The surface this nanobody covers on 7,8-dihydroneopterin aldolase from Myxococcota is made up of one face of a helix, a neighboring strand and the tail that follows that strand. All structures and binding outcomes described here are computed, and none has been measured. Residues are numbered sequentially along each chain, not by an antibody scheme.

Target sequence: MIDSVFVRGLEFEGNHGYTAAERRGTRRFRVNLTLELPLKAAAASDKIVDTVDYWKVSEIVVTIGTKSTFKLLEALAGSIGAKIQELYPHAQVAIELEKLAPPCPGVPAACGVRIVLPPVTA

Starting nanobody: QVQLQESGGGLVQTGGSLRLSCKASGRTSSLFDIAWSRQAPGKQREFVASILWANGITYYSGSVKGRFTVSRDNAKETVYLQMNDLKPEDSAVYYCAARVWVYSGGTIYVFAYWGRGTQVTVSS

The two are predicted to dock like this:
């Protein structure tokens, strides 16, 4: 059993999409994140250095989401996960990334990817 | 599916440089990234640096930032770790790991493969 820290429903506007026309306009994106890592030390110490700082994790998501441009949701999600693991290399990171109201046939509410990155260090 | 071979380790003086190589073979078309980690005797394995395969974005631990540079040559399927201004604290076995995309049941899983390691020893 592994403890976790999560951020749910984190939204930002970004310029991501496969076509150049899509990338010229902004769209809303939503991210759900789970970082799995032991939290026993933090529970004992009451110190933020011993846990995941979800403020900083949220900042990473928003910065990459608003300051970068990707064609594929997989690349955007992968880049977010890898940047988070620069700070927390022992954490498994699960990312759900959604493009809201995408320009797709059938007019779905969202389309997205779900990615699970194992810890960078074993 | 993916095999990794590290090389380039050895003995170097404080302030010196070494360049490690990690050659990936097998099913490299689905690589997500290559990462370097290291482990000194009696210590926990620690993250050093990584590079995303598709776009070349790099990440570094705070302890090596500014001194180490990770790079890739996709044609040779090789990742390099350039280590400059080496310190005795950098002495360790250095491992490369490949993480690979696998699609299953609507989720993208990334699986890790590890190399056998190469020794770096920095003398005073």
């Amino acid at each position: 059993m592994i403890d976790s820290v999560f951020v749910r429903g984190l939204e930002f506007e970004g310029n991501h999409g496969y076509t150049a026309a899509e990338r010229r306009g902004t769209r809303r994106f939503r991210v759900n994140l789970t970082l799995e890592l032991p939290l026993k030390a933090a529970a004992a110490s009451d110190k933020i250095v011993d846990t995941v700082d979800y403020w900083k994790v949220s900042e990473i998501v928003v910065t990459i989401g608003t300051k970068s441009t990707f064609k594929l949701l997989e690349a955007l999600a992968g880049s977010i996960g890898a940047k988070i693991q620069e700070l927390y290399p022992h954490a498994q990171v699960a990312i759900e990334l959604e493009k809201l109201a995408p320009p797709c046939p059938g007019v779905p509410a969202a389309c997205g990817v779900r990615i699970v990155l194992p810890p960078v260090t074993a | 599916q993916v095999q990794l071979q590290e090389s380039g380790g050895g003995l170097v003086q404080t302030g010196g440089s070494l360049r490690l190589s990690c050659k990936a073979s097998g099913r490299t078309s689905s690589l997500f990234d290559i990462a370097w980690s290291r482990q000194a005797p009696g210590k926990q394995r620690e993250f050093v640096a990584s590079i995303l395969w598709a776009n070349g974005i790099t990440y570094y631990s705070g302890s090596v930032k500014g001194r180490f540079t990770v790079s890739r040559d996709n044609a040779k399927e090789t990742v390099y770790l350039q280590m400059n201004d080496l310190k005795p604290e950098d002495s360790a076995v250095y491992y490369c790991a490949a993480r690979v995309w696998v699609y299953s049941g609507g989720t993208i899983y990334v699986f890790a493969y590890w190399g056998r390691g190469t020794q770096v020893t920095v003398s005073s």

In the starting model, CDR2 lies against the target helix around S79, A82, K83 and E86. CDR3 pairs with the target strand through backbone hydrogen bonds to R114 and V116, and framework residues reach the tail at V120 and A122. Each round is compared with the running best, initially this design.

Round 1 changes F to L at position 32, in CDR1, and the variant is predicted to bind much worse. The original ring rests against target G78 and L117, whereas leucine yields no reliable model of the complex. A branched aliphatic group may be a poor substitute for a flat ring over the glycine.

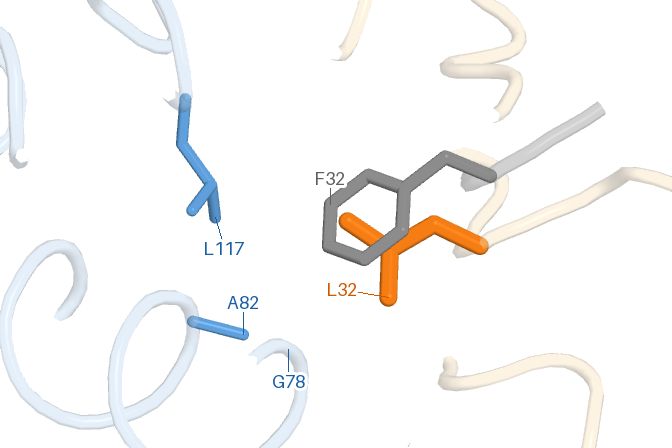
F to L at position 32 near target G78, A82 and L117, with the old side chain gray, the new one orange and target residues blue. Each close-up shows one of several predicted models, with close polar atoms joined by dashes; only those that persist from model to model count as bonds in the text.

In round 2, R to Q at position 99, in CDR3, makes predicted affinity fall sharply. Arginine donates hydrogen bonds to target Q85 and the backbone of P118. Glutamine, shorter and uncharged, probably cannot span these partners, and the binder has no dependable placement.

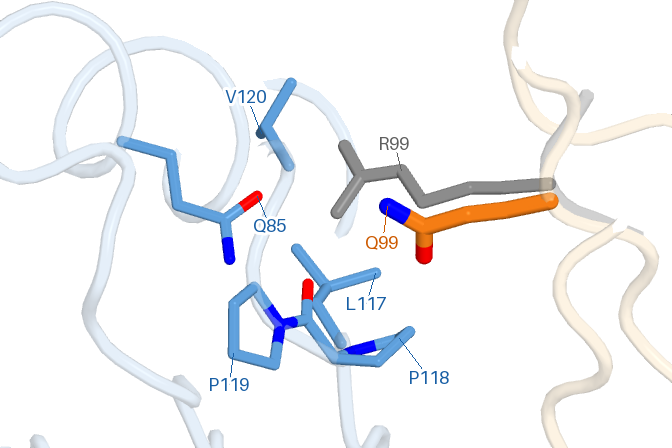
R to Q at position 99, laid onto the earlier pose, with target Q85, P118 and V120.

Round 3 tries V to M at position 110, also in CDR3, which is predicted to be highly damaging. Methionine keeps valine's backbone hydrogen bonding to target V116 and its contact with L117 and P118, so the contacts do not explain the loss. Valine's preference for strand geometry may matter.

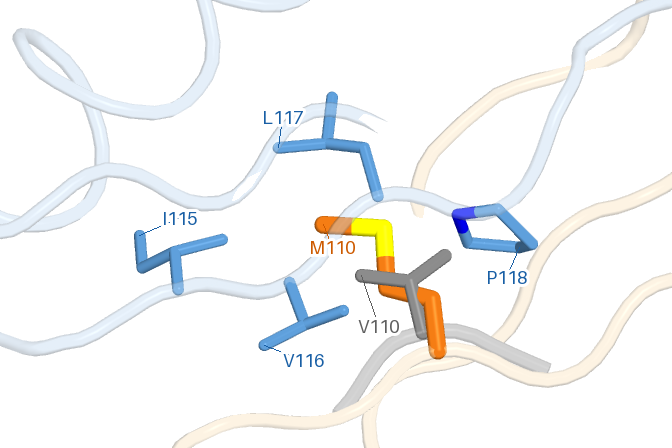
V to M at position 110, beside target V116, L117 and P118.

Round 4, Y to I at position 59 in CDR2, is expected to reduce affinity greatly. Tyrosine covers target A82, K83 and E86, while isoleucine misses K83. The binder's adjacent Y60 also loses its backbone hydrogen bond to E86, suggesting a looser fit along the helix.

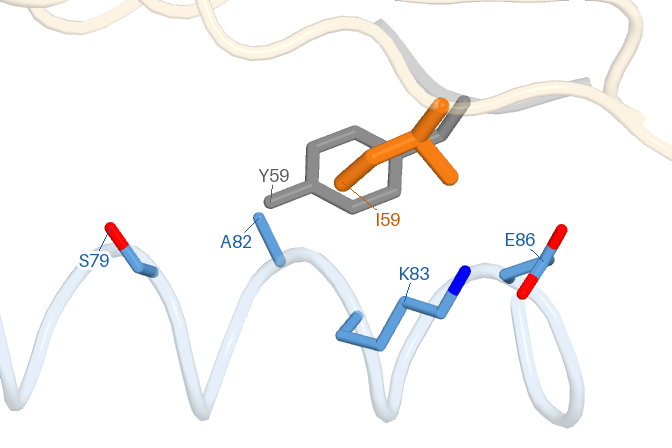
Y to I at position 59, facing target A82, K83 and E86.

With Y to W at position 59 in round 5, the design is again predicted to bind far worse. No credible bound arrangement emerges, perhaps because the larger indole does not fit where tyrosine meets the helix.

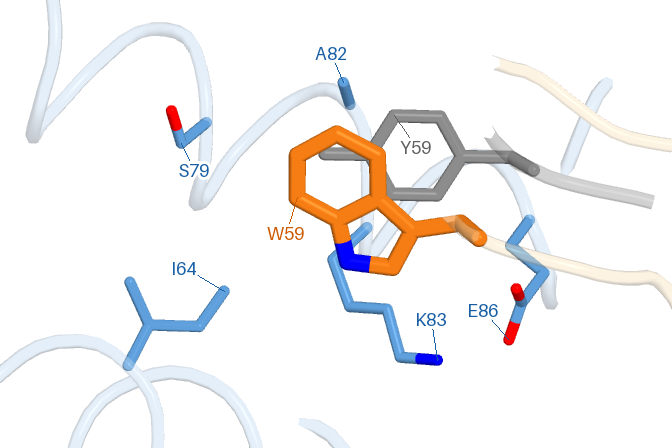
Y to W at position 59, with target I64, A82, K83 and E86.

Round 6 combines Y to P at position 59 with G to D at position 106, in CDR3, and predicted affinity rises. Proline touches target A82 and E86 but not K83, which the binder's I57 now contacts. The binder's N55 gains contact with target F70 and a hydrogen bond to S79. Where glycine only grazed target R114, aspartate forms a salt bridge with it. Charge pairing and a resettled CDR2 are both plausible contributors, but neither edit is tested alone. Both enter the running best.

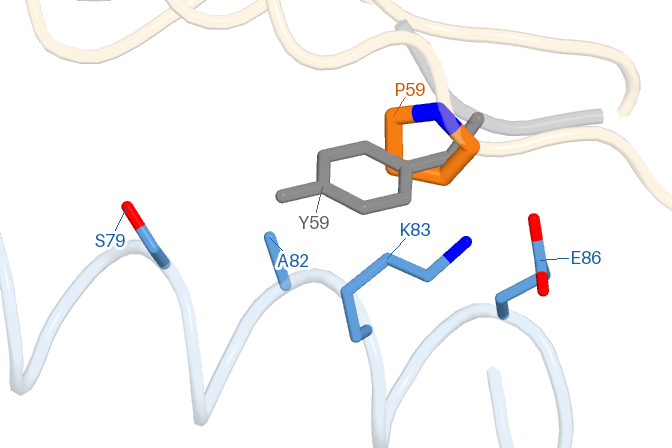
Y to P at position 59, near target A82, K83 and E86.

Round 7 places F to I at position 32 on this new background and is predicted to be severely damaging. The ring's contact with target G78 and L117 gives way to an uncertain pose. As with leucine, hydrophobicity alone appears insufficient here.

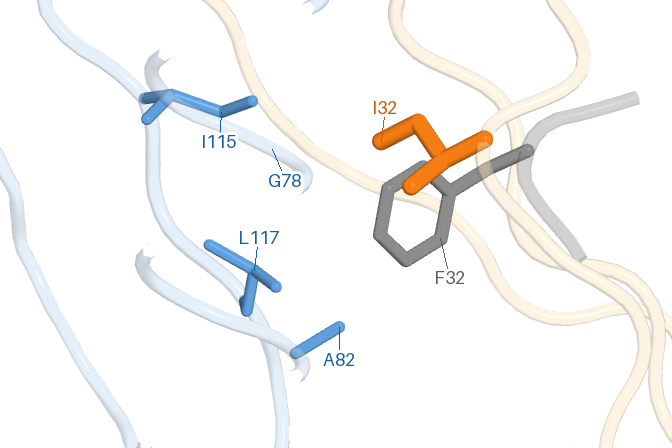
F to I at position 32, with target G78, A82, I115 and L117.

In round 8, R to I at position 99 is expected to reduce affinity steeply. In the running best, arginine touches target V120 as well as bonding to Q85 and P118. An isoleucine side chain cannot donate hydrogen bonds, and the variant cannot be placed with confidence.

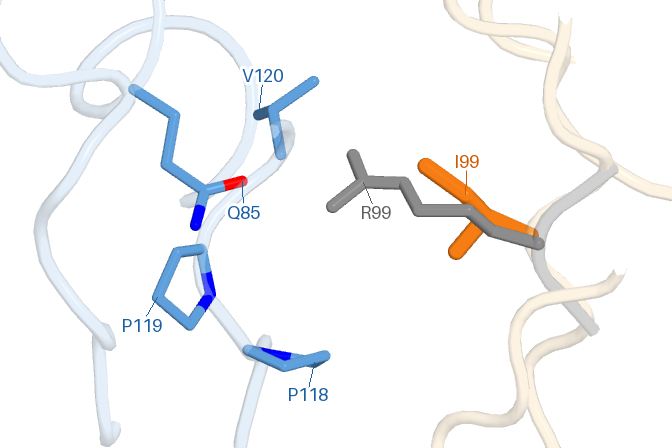
R to I at position 99, superposed on the earlier pose, with target Q85, P118 and V120.

Round 9 pairs F to I at position 32 with D to N at position 106, and the variant is predicted to bind much worse, with no trustworthy pose. Asparagine lacks the charge for a salt bridge to target R114. However, isoleucine at 32 already has this outcome alone, so the value of that charge remains unresolved.

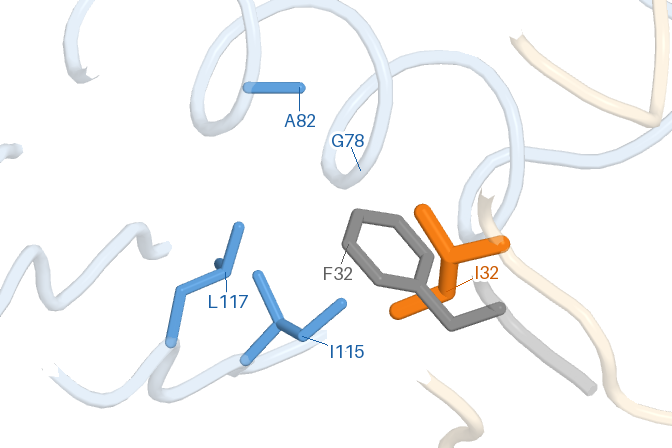
F to I at position 32 in the double variant, near target G78 and L117.

Predicted affinity drops heavily in round 10, with R to S at position 99. The binder adopts a different pose, in which serine makes no consistent target contact. It is presumably too short to replace arginine's links to Q85 and P118.

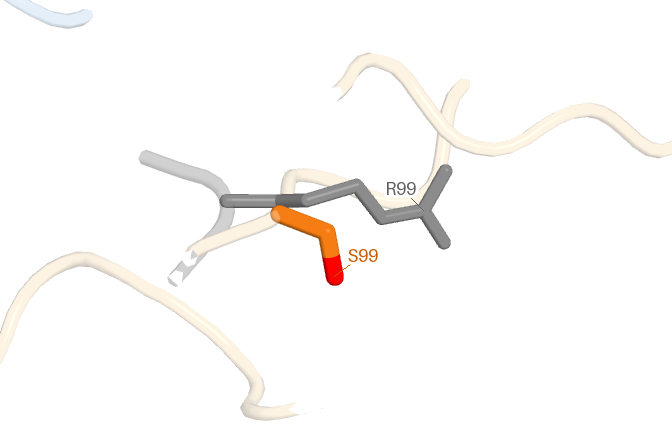
R to S at position 99, with the old binder laid onto the new pose and no target residue near enough to draw.

Round 11 changes V to F at position 110, an edit predicted to be very damaging. Valine fits against target L117 and P118, while phenylalanine leaves the complex poorly defined. Together with methionine, this suggests little room for a larger side chain.

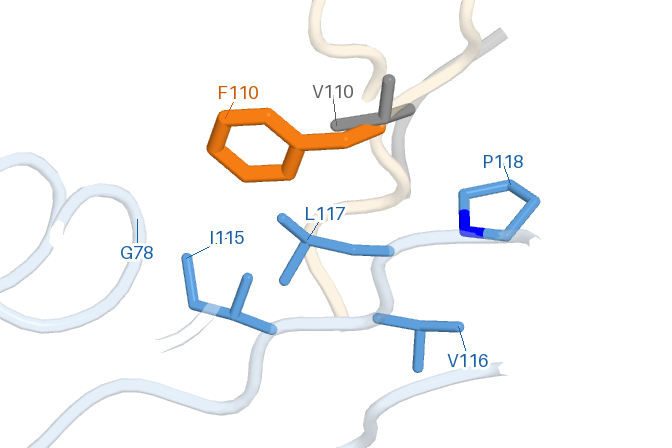
V to F at position 110, with target I115, V116, L117 and P118.

Round 12, R to H at position 99, gives a design predicted to bind far worse. Histidine holds none of arginine's contacts steadily. Although the binder's W101 gains contact with target E74, its F47 leaves P89, its I57 leaves K83 and its W114 loses a hydrogen bond to the backbone of A122. Arginine's reach thus appears to support the wider interface.

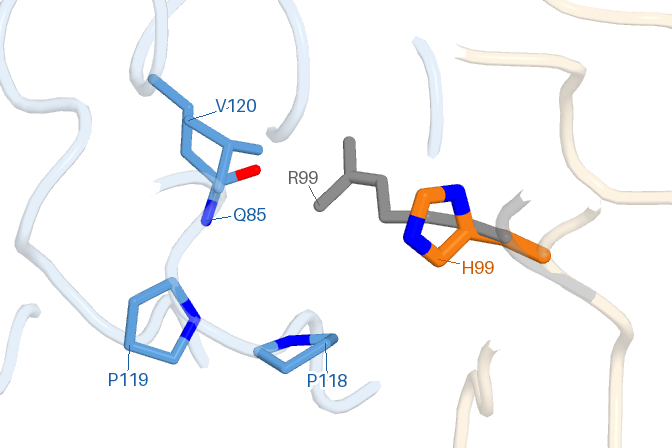
R to H at position 99, near target Q85, P118 and V120.

In round 13, W to M at position 101, in CDR3, is expected to enhance affinity. Tryptophan lies against target I115, whereas methionine has no persistent contact, and the binder's V110 now reaches I115. Meanwhile, the binder's N55 and I57 lose touch with F70 and K83. Less bulk may let CDR3 settle against the strand, but these mixed changes do not clearly explain the gain. The edit is carried forward.

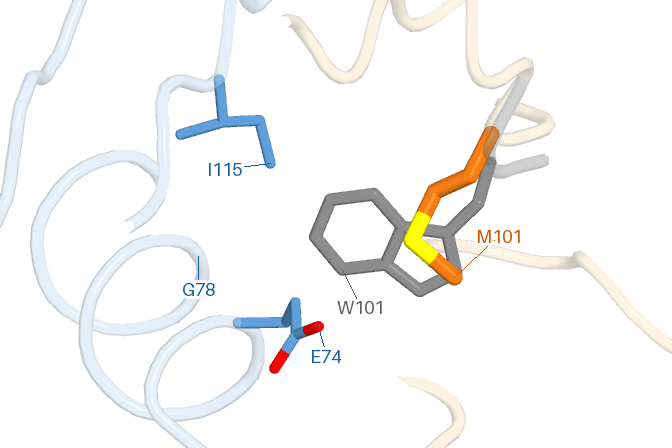
W to M at position 101, with target E74, G78 and I115.

Round 14 introduces F to N at position 32 and is predicted to be advantageous. Asparagine gives up target L117 but stays against G78 and forms a hydrogen bond to its backbone. Glycine leaves the helix backbone accessible, which may reward a small amide in a way that leucine and isoleucine cannot match. In CDR2, A54 and N55 gain contact with target F70 and I57 returns to K83, while N55 loses its bond to S79 and P59 leaves A82. This variant becomes the running best.

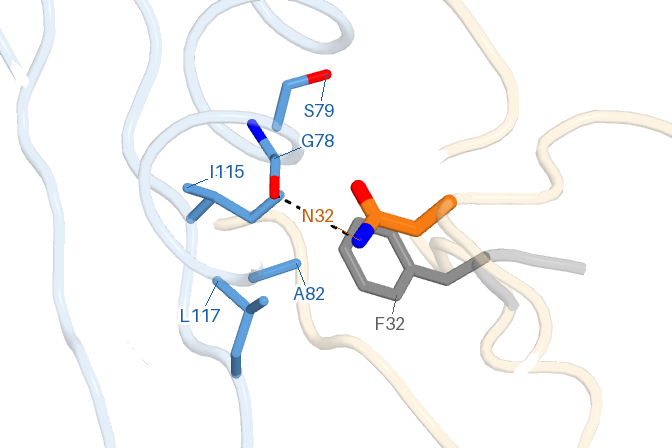
F to N at position 32, beside target G78, S79, A82 and L117.

For round 15, N to F at position 55 in CDR2, predicted affinity falls a long way. Asparagine sits against target F70, but phenylalanine produces no well-supported complex. The site may be too tight for another ring.

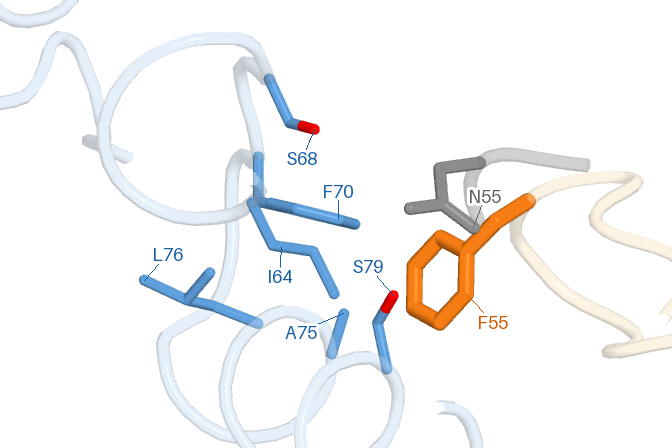
N to F at position 55, with target I64, S68, F70 and S79.

Round 16 tries N to L at position 55, which is also predicted to bind much worse. Leucine retains the contact with target F70, so the contacts offer no clear cause. Asparagine's polarity or its ease in adopting turn conformations could account for both results at this position.

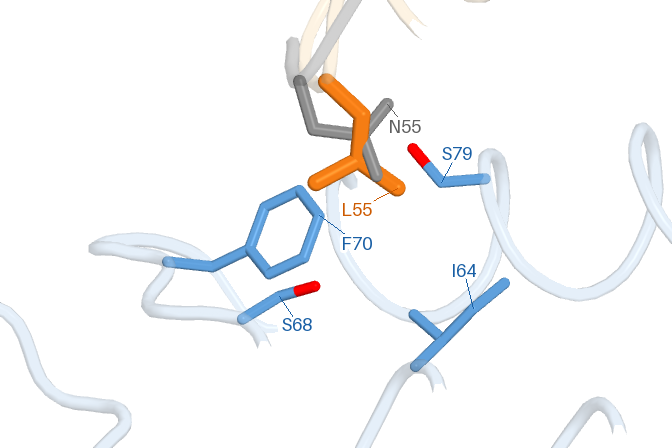
N to L at position 55, near target S68, F70 and S79.

In round 17, L to T at position 52, in CDR2, is predicted to be tolerated, with essentially no change. Leucine touches target S79 and A82, and the smaller threonine only S79, implying that this contact with A82 contributes little. The running best keeps leucine.

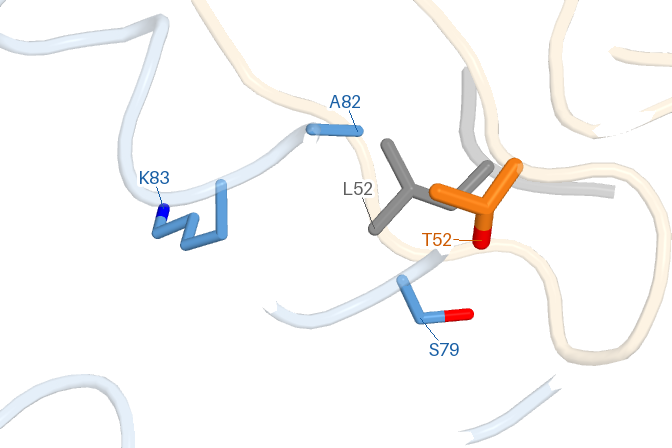
L to T at position 52, facing target S79, A82 and K83.

Round 18 makes the reverse edit M to W at position 101, and predicted affinity stays about level. Methionine, which in the running best contacts target E74 and I115, gives way to a tryptophan against E74 and A75. The earlier advantage of methionine may therefore depend on the surrounding sequence, which now includes N32. Methionine is retained.

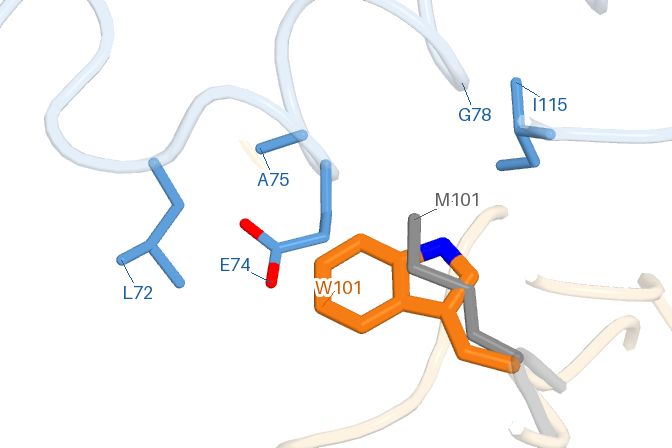
M to W at position 101, with target E74, A75 and I115.

The best design overall is that of round 14, carrying N32, P59, M101 and D106. It is predicted to bind far better than the starting nanobody, and its interface is modelled with confidence.

Final nanobody: QVQLQESGGGLVQTGGSLRLSCKASGRTSSLNDIAWSRQAPGKQREFVASILWANGITPYSGSVKGRFTVSRDNAKETVYLQMNDLKPEDSAVYYCAARVMVYSGDTIYVFAYWGRGTQVTVSS

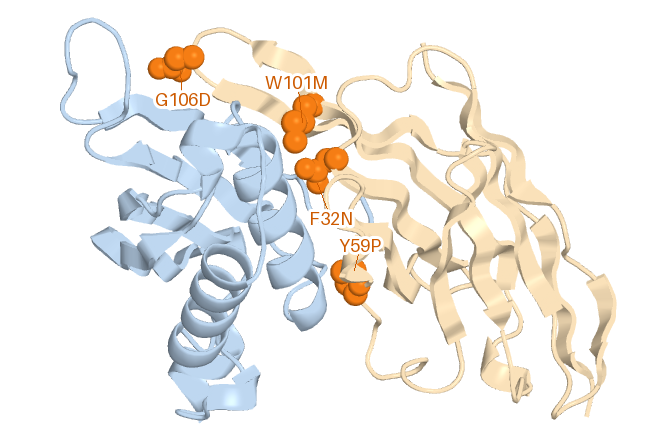
The final complex, with the target pale blue, the binder pale orange and side chains that differ from the start as orange spheres.

On this target, the predictions favor a CDR3 that pairs with the strand at R114 and V116 through the backbones of binder I108 and V110. Position 110 suits compact valine, not methionine or phenylalanine. Position 99 calls for arginine, a long donor that reaches target Q85 and the P118 backbone, and every replacement tried is predicted to be highly damaging. At position 32, asparagine bonded to the backbone of target G78 is preferred over phenylalanine, and leucine and isoleucine are best avoided.

Along the helix and nearby loop, the predictions favor asparagine at binder position 55, against target F70, over leucine or phenylalanine. Proline at 59, facing target K83 and E86, and aspartate at 106, opposite R114, are supported only as a pair, while isoleucine and tryptophan at 59 are disfavored. Positions 52 and 101 are more permissive, accepting threonine and tryptophan respectively in the final background.